Mutating a minibinder against a Herbaspirillum gamma-glutamylcyclotransferase family protein

The target was a gamma-glutamylcyclotransferase family protein from Herbaspirillum.

Target sequence: MRRCRPCRRPPSACLNSPPLRTATVSIVVRTEAGAGLPWVFVYGTLKRGQSNVQVMAGARFAAPALSVQPWRLVALRHYPALVREAGPARIAGELWEVPEAMMAMLDRFEEVPALYTRHEIEVECLAADEAGSLAAGARLPAHTYFMPAAQAAAGRELLTGAWPA

Starting binder sequence: MLKEKVKKLMEEIEELLSKLSGEEYRKEKRELKKIYFFFEIAEWFAKENGEEEAKKKYEKMIEKEEKDLIKLAKKVEKELKEDE

This is the structural model for those sequences.
């Protein structure tokens, strides 16, 4: 029987200093031993062929992907924003394998938490990746970046779930 | 490996942009941020994997970002002169 406090700390808050406790918080390092590198789903300017793809220079493109759930996507003047609300379409994007050390760099680039927040969503791969890590149709959690609804309010709805439209 | 000349140029552009206000310079500030971020990643990769591996992986991107930085510097200088 394990230690019995499985919810000892919130998942997303395991990187900050806890709330409440204590020492042996097993979150000292996000080395989830052998779990592989973080997956990130990108749907906007970080995609291949888009204006900020150089930000992904330390990561590996794996496969085109689609969010499992439909979300609200809007177009702002120069980039899209995903809003954490149900929407009309599954979101089209790309799945990337990102070194753990690079996750903090990406958060700074996306100005987390002031401009975007990072959360996991389920995504579906649309092709196998070259490394053989993913099969077409595979579903897995991946980090992605959401903009608060108030900041995204001026955006034009992207009813197809794809950017650029 | 980030060249000292490139590092100084990025710092000079950043200082010039900090003197500018208004939304019309937001694009230039964002472009500089992207260039800084790329070089931060490239240096991290070089520390982890060695300079030869970093050169193999990033050579074309380094050349592109250096050219983009020079282009940004010329644009900012021109805009500052036009404000006079």
């Amino acid at each position: 029987m394990r230690r019995c406090r499985p919810c000892r700390r919130p998942p997303s808050a395991c990187l900050n200093s806890p709330p409440l406790r204590t020492a042996t918080v097993s979150i000292v390092v996000r080395t989830e031993a052998g779990a592989g590198l973080p997956w990130v789903f990108v749907y906007g300017t970080l995609k291949r062929g888009q204006s900020n793809v150089q930000v992904m220079a330390g990561a590996r493109f794996a496969a085109p992907a689609l969010s499992v759930q439909p979300w609200r996507l809007v177009a702002l003047r120069h980039y899209p924003a995903l809003v954490r609300e149900a929407g009309p379409a599954r979101i089209a994007g790309e799945l990337w394998e990102v070194p753990e050390a690079m996750m903090a760099m990406l958060d700074r680039f996306e100005e987390v938490p002031a401009l975007y927040t990072r959360h996991e969503i389920e995504v579906e791969c649309l092709a196998a990746d070259e490394a053989g890590s993913l099969a077409a149709g595979a579903r897995l959690p991946a980090h992605t970046y959401f903009m608060p609804a108030a900041q995204a309010a001026a955006g034009r709805e992207l009813l197809t779930g794809a950017w650029p439209a | 490996m980030l060249k000292e000349k490139v590092k100084k140029l990025m710092e000079e552009i950043e200082e010039l942009l900090s003197k500018l206000s208004g939304e019309e310079y937001r694009k230039e500030k964002r472009e500089l941020k992207k260039i800084y971020f790329f070089f931060e990643i490239a240096e991290w990769f070089a520390k982890e994997n060695g300079e030869e591996e970093a050169k193999k992986k990033y050579e074309k991107m380094i050349e592109k970002e250096e050219k983009d930085l020079i282009k940004l510097a010329k644009k900012v200088e021109k805009e500052l002169k036009e404000d006079e």

All structures and outcomes described here were computed with a structural model and remain plausible but untested predictions.

The first design made the binder mutations K33->Y + I41->T, and it ranked worse than the start. Both lay in helix 2, where a positive charge gave way to an aromatic ring and a hydrophobic side chain to a smaller, polar one. Neither binder could be placed reliably on the target, so contacts could not explain the drop. The start remained the working design, the one on which further mutations were made.

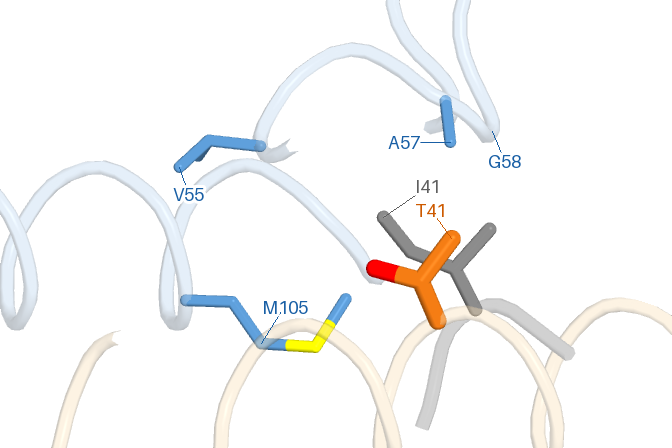
Binder mutation I41->T with target V55, A57, G58 and M105, the old binder overlaid on the new pose; close-ups show the old side chain in gray, the new one in orange and target residues in blue. Throughout, dashed lines are the polar contacts of just the one model drawn; the text goes by what most predictions agree on, which may be fewer bonds.

With K33->Q + E40->W, predicted affinity was lower. The pair removed two opposite charges from helix 2, substituting a neutral amide and a bulky ring. The binding pose stayed uncertain, and both mutations were dropped.

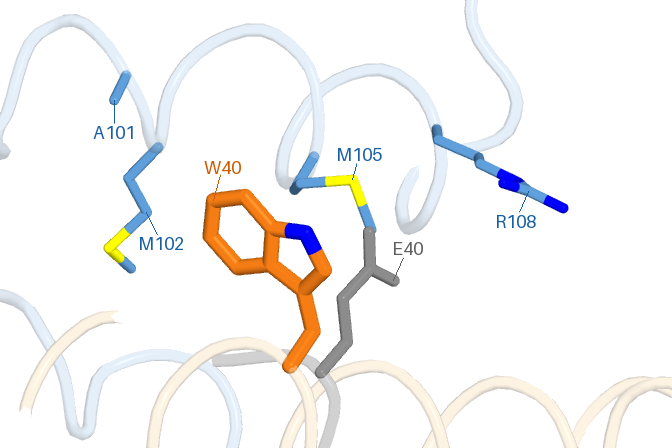
Binder mutation E40->W with target A101, M102, M105 and R108.

F37->W + K57->R also ranked worse. These were conservative changes, enlarging an aromatic ring in helix 2 and keeping a positive charge in helix 3. Without a dependable pose, the loss could not be traced to either.

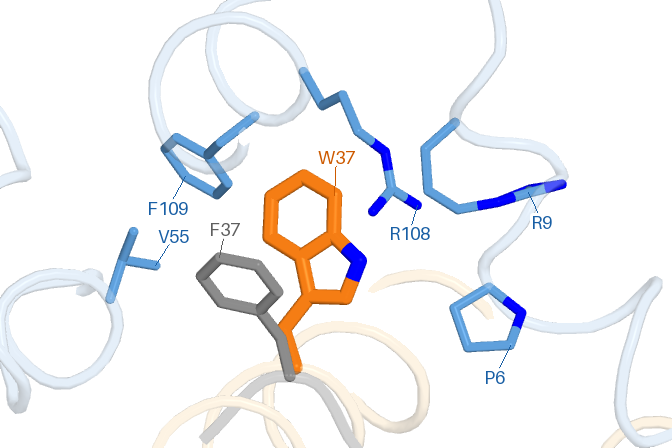
Binder mutation F37->W with target V55, R108 and F109, the old binder overlaid on the new pose.

Next came E40->H + E65->M, which lowered predicted affinity. Helix 2 traded an acid for an imidazole ring, and helix 3 traded one for a flexible hydrophobic chain. Where the binder sat was still unresolved.

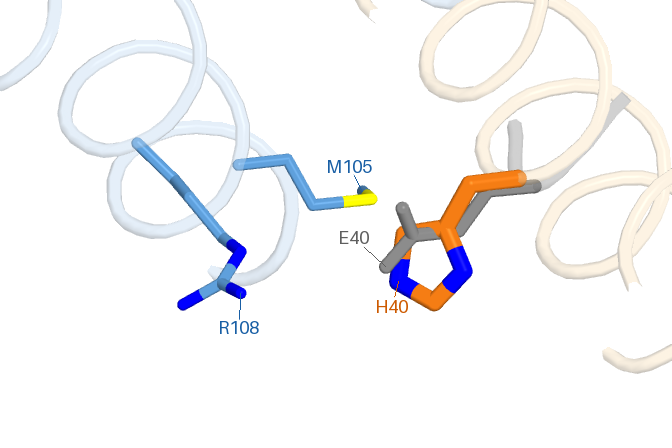
Binder mutation E40->H with target M105 and R108.

The design carrying F37->T + E40->P ranked worse. Proline lacks the backbone hydrogen that helical bonding needs, and threonine is a poor helix former, so helix 2 may have suffered. There were no trustworthy contacts to offer another explanation.

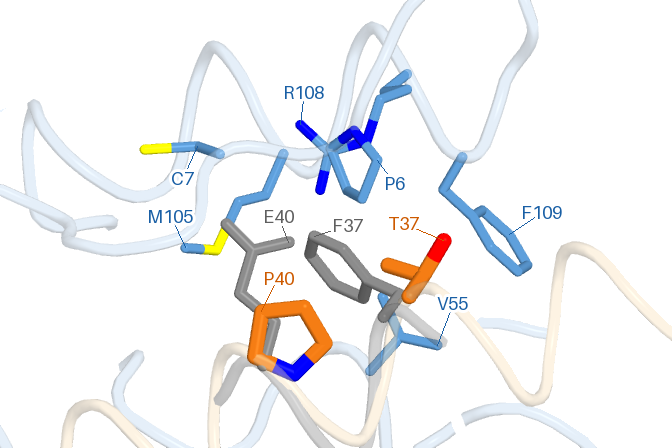
Binder mutations F37->T + E40->P with target V55, M105, R108 and F109, the old binder overlaid on the new pose.

For K34->R + F38->D, predicted affinity was again lower. The first mutation preserved a positive charge in helix 2, while the second replaced a hydrophobic ring with a short acid, which is generally costly to bury. The pose was too uncertain to show whether that mattered here.

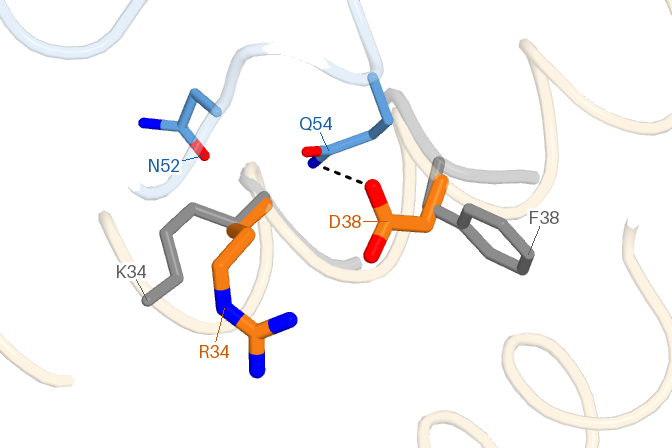
Binder mutations K34->R + F38->D with target N52 and Q54, the old binder overlaid on the new pose.

E40->Q + Y58->L left the ranking about the same. Neutralizing the acid in helix 2 and replacing a helix 3 ring with a branched aliphatic chain did not settle the binder on the target. The start was still the working design.

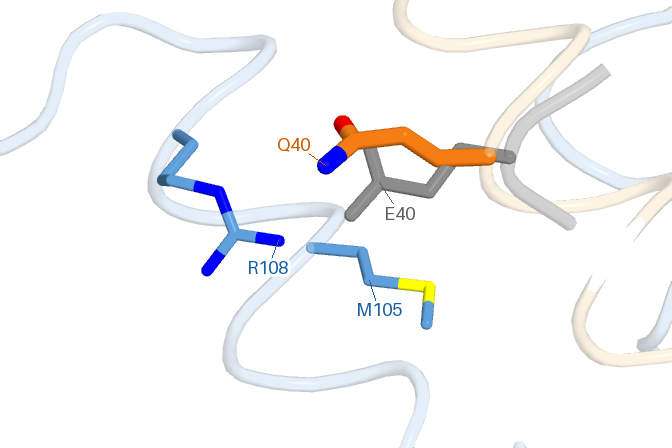
Binder mutation E40->Q with target M105 and R108.

The pair E40->M + E65->L ranked worse. Both glutamates became hydrophobic residues that suit helices, yet the added nonpolar surface produced no well-defined pose, leaving the cause unclear.

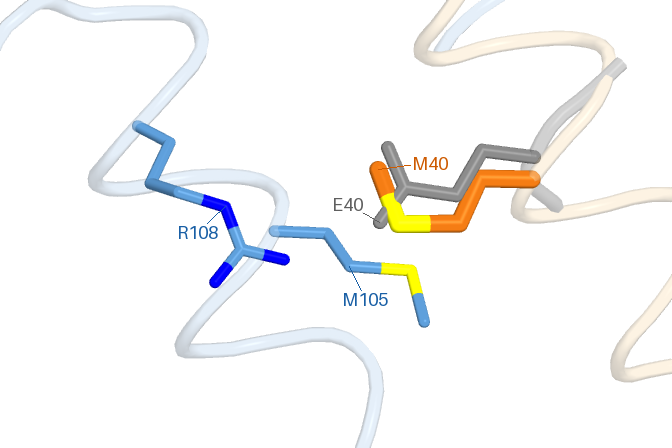
Binder mutation E40->M with target M105 and R108.

With S21->E + Y58->F, predicted affinity was higher, and this became the working design. The binder now took up a credible position on the target. Its F58, in helix 3, rested against target loop residue A57, while its E21, in a loop, found no lasting partner. Removing the tyrosine hydroxyl may have given a better match to the nonpolar methyl group of target A57, although the two mutations were not tested apart.

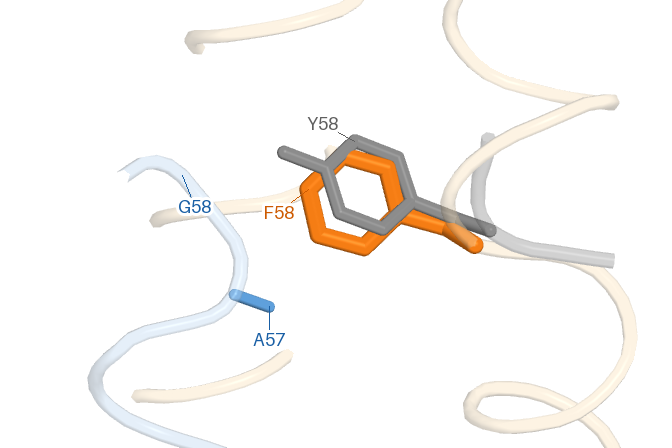
Binder mutation Y58->F with target A57 and G58.

Made on that background, F37->N + F45->M ranked worse and was discarded. In helix 2, binder F37 had lain against V55, M105 and F109, a hydrophobic patch on the target's helices, whereas binder F45 had only grazed target G58. After the mutations, the pose became uncertain again. A small polar amide would cover that patch poorly, making the loss of F37 the likelier cause, though not a proven one.

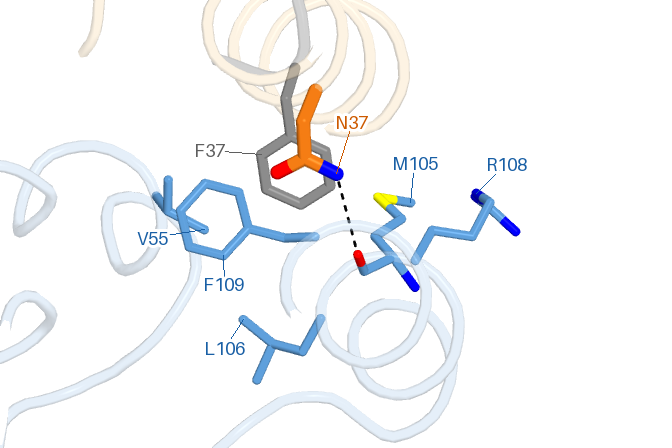
Binder mutation F37->N with target V55, M105, L106, R108 and F109.

R26->E + K34->G ranked far better and was carried forward. Binder R26, early in helix 2, had made no consistent contact, but E26 leaned on target H78 and hydrogen-bonded to Y79 in the same loop. Binder K34 gave up a hydrogen bond to target N52, leaving G34 in faint contact with target N52, Q54, V55 and F109.

Other contacts changed too. Binder K27 settled against target H78, and binder R30 lay on target Y79 and hydrogen-bonded to target T45, while binder K57 lost its hydrogen bond to the backbone of target A57. One reading is that the glutamate supplied an acceptor for the tyrosine hydroxyl while removing the long lysine let the helix seat more closely. The share due to each mutation was unknown.

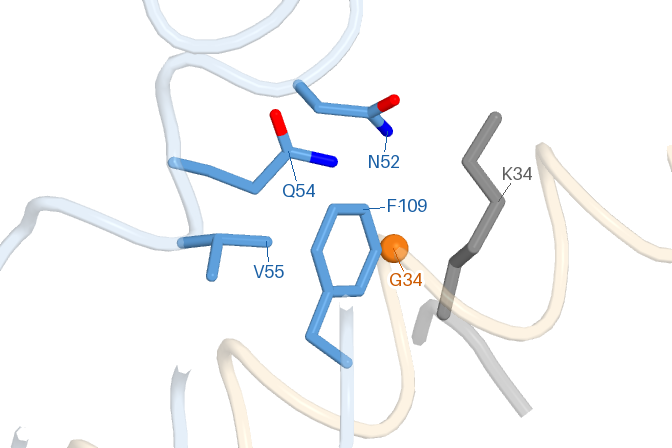
Binder mutation K34->G with target N52, Q54, V55 and F109.

K29->Y + R30->N raised predicted affinity and gave a new working design. In helix 2, binder K29 had lacked a regular partner, whereas Y29 brushed target R8, P10 and E111. Binder N30 lost the arginine's hydrogen bond to target T45 and its firm contact with target Y79, only skimming target R9, N52 and Y79. These light contacts did not account for the gain, and the pose also moved. Shedding two positive charges near the target's arginine-rich N-terminal stretch may have helped.

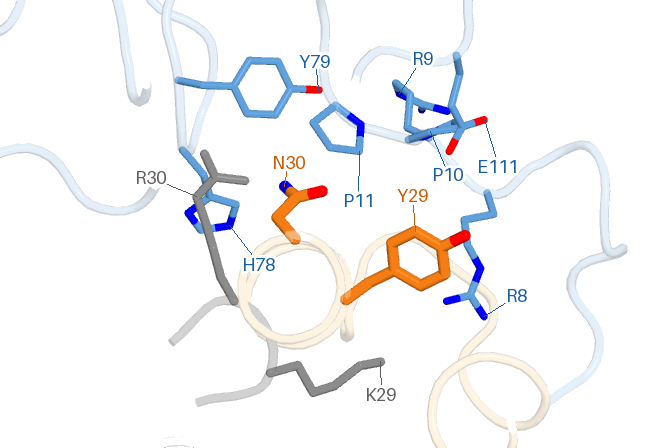
Binder mutations K29->Y + R30->N with target R8, R9, P10, Y79 and E111.

The design with E21->S + F58->I ranked worse and was set aside. Restoring serine to the binder loop removed glancing contacts with target R3 and R5. Binder I58 scarcely reached target A57, on which F58 had rested, and target Q54 lost both its packing with binder M61 and its hydrogen bond with binder E65. This suggested that the phenyl ring helped hold helix 3 in place better than the shorter, branched isoleucine, though the loop mutation could have contributed.

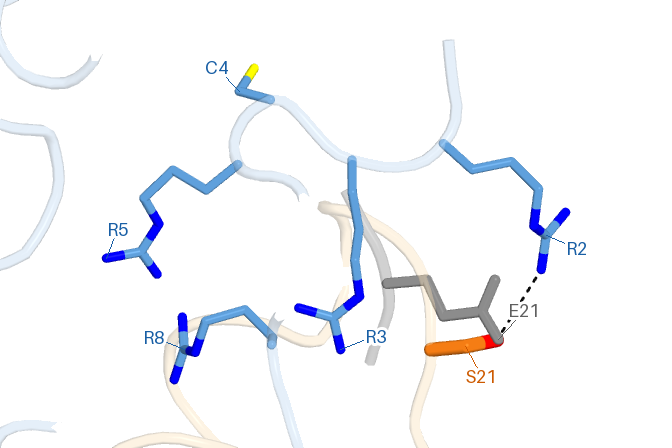
Binder mutation E21->S with target R2, R3, C4, R5 and R8.

After E21->T + D83->F, predicted affinity was essentially unchanged, and the working design stood. Binder T21 likewise lost the slight contacts with target R3 and R5, and position 83, at the end of helix 3, had no stable contact in either form. The glutamate at 21 therefore seemed dispensable, which pointed toward F58->I as the source of the preceding loss.

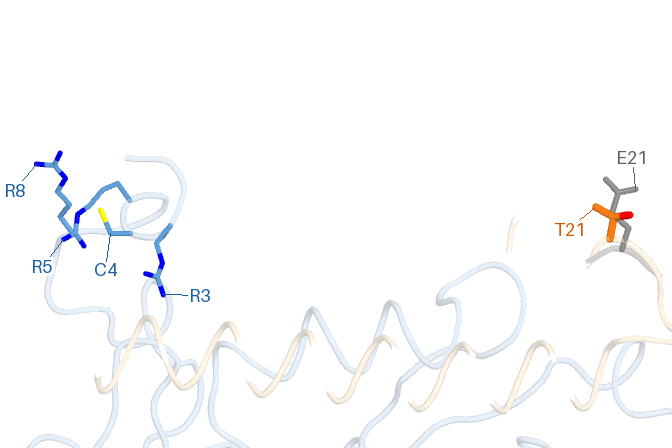
Binder mutation E21->T with target R3, C4, R5 and R8.

N30->L + A42->M ranked better, and both helix 2 mutations joined the working design. Where binder N30 had made only marginal contacts, L30 packed against target Y79. Binder M42 just reached target A57, whereas the alanine had had no persistent contact. Leucine offers a nonpolar surface to a tyrosine ring and favors a helix more than asparagine does, either of which could explain the gain. However, the pose shifted, and neither mutation was isolated.

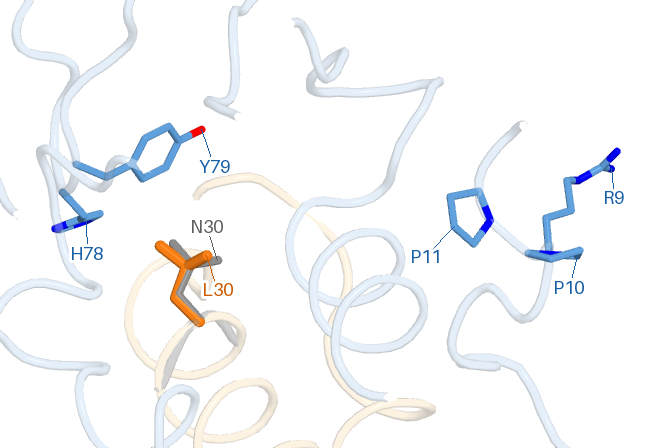
Binder mutation N30->L with target R9, P10, P11, H78 and Y79.

M1->G + K27->D made little difference to the ranking and was not kept. The binder's first residue did not engage the target before or after. In helix 2, binder D27 hydrogen-bonded to target H78, against which the lysine had packed. Meanwhile the pose moved and the hydrogen bond from binder E65 to target Q54 disappeared, perhaps offsetting the new one.

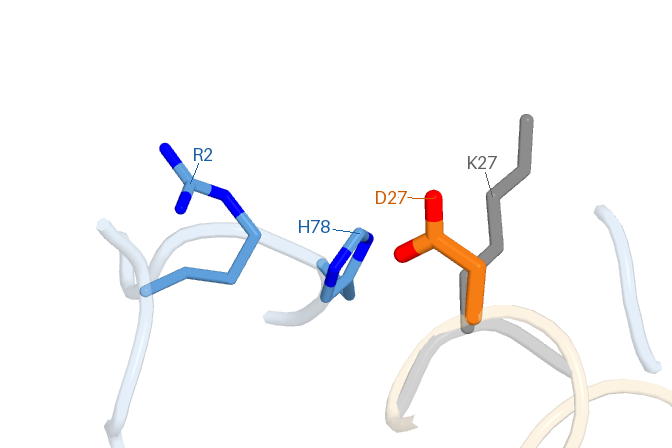
Binder mutation K27->D with target R2 and H78, the old binder overlaid on the new pose.

With K27->D + E84->Q, predicted affinity again stayed about level, so the working design was retained. This time binder D27 both packed against and hydrogen-bonded to target H78, while the binder's terminal residue 84 remained uninvolved. The bond between binder E65 and target Q54 was lost once more. In both designs containing D27, a new local hydrogen bond thus came without a net benefit.

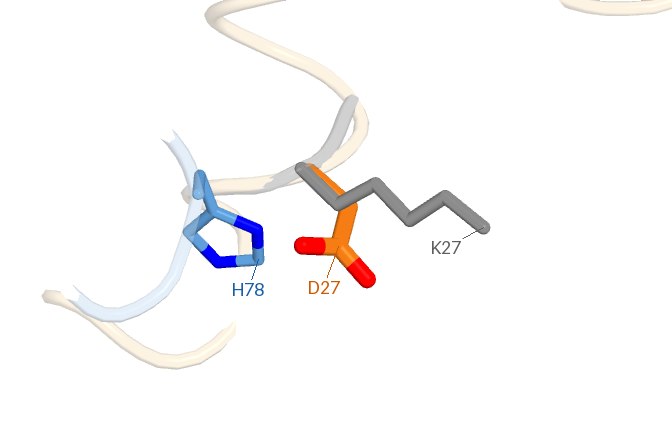
Binder mutation K27->D with target H78, the old binder overlaid on the new pose.

E11->K + E59->G ranked about the same and was not adopted. It reversed a charge in helix 1 and removed an acidic side chain from helix 3. Neither position made sustained contact with the target before or after, consistent with the neutral result.

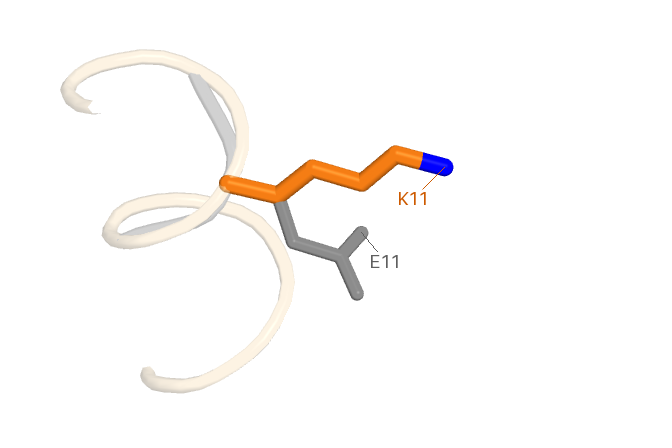
Binder mutation E11->K, the old binder overlaid on the new pose, with no target residue near enough to draw.

The best design overall was the one reached with N30->L + A42->M. Relative to the start, it carried S21->E + R26->E + K29->Y + R30->L + K34->G + A42->M + Y58->F. It ranked far better than the start, and its interface was predicted with confidence.

Best binder sequence: MLKEKVKKLMEEIEELLSKLEGEEYEKEYLELKGIYFFFEIMEWFAKENGEEEAKKKFEKMIEKEEKDLIKLAKKVEKELKEDE

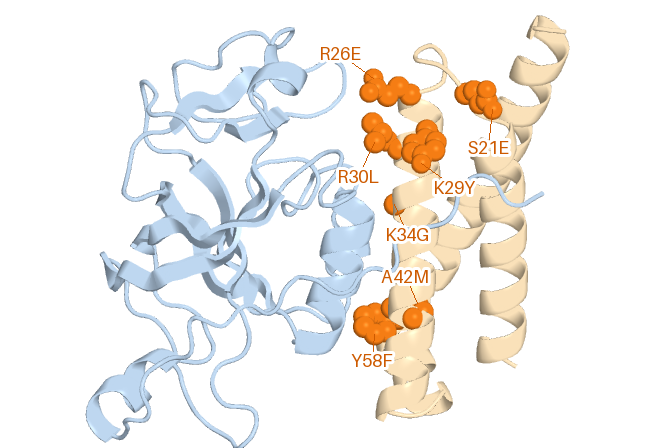
The whole final complex, with the target in pale blue, the binder in pale orange and side chains that differ from the start as orange spheres.

Taken together, the predictions favored a hydrophobic face on binder helix 2, built from residues present since the start. Binder F37 covered target V55, R108 and F109, and binder F38 met target Q54 and A57. Binder I41 lay against target A57, M102 and M105, and binder W44 against target P99, A101, M102 and M105. Complementary charges bordered this face. Binder K33 formed a salt bridge with target E111 and a hydrogen bond to the backbone of target F109, while binder E40 paired with target R108 and rested on target M105.

Toward the target's H78 and Y79 loop, the favored binder had a hydrogen-bonding glutamate at 26 and a nonpolar leucine at 30, with either lysine or aspartate at 27. It also had glycine at 34 and lightly contacting Y29 and M42. On helix 3, the predictions favored phenylalanine at 58 against target A57, supported by M61 and E65 at target Q54. Because the retained mutations arrived in pairs, these individual preferences are inferences.

The predictions argued against small polar residues at binder positions 37 and 38, proline within helix 2 and isoleucine at 58, and no design that replaced K33, F37, E40, I41 or E65 ranked better. They favored preserving the hydrophobic face and its flanking charges while extending contact toward target H78 and Y79, with little to gain from the changes tried at the binder's ends or away from the interface.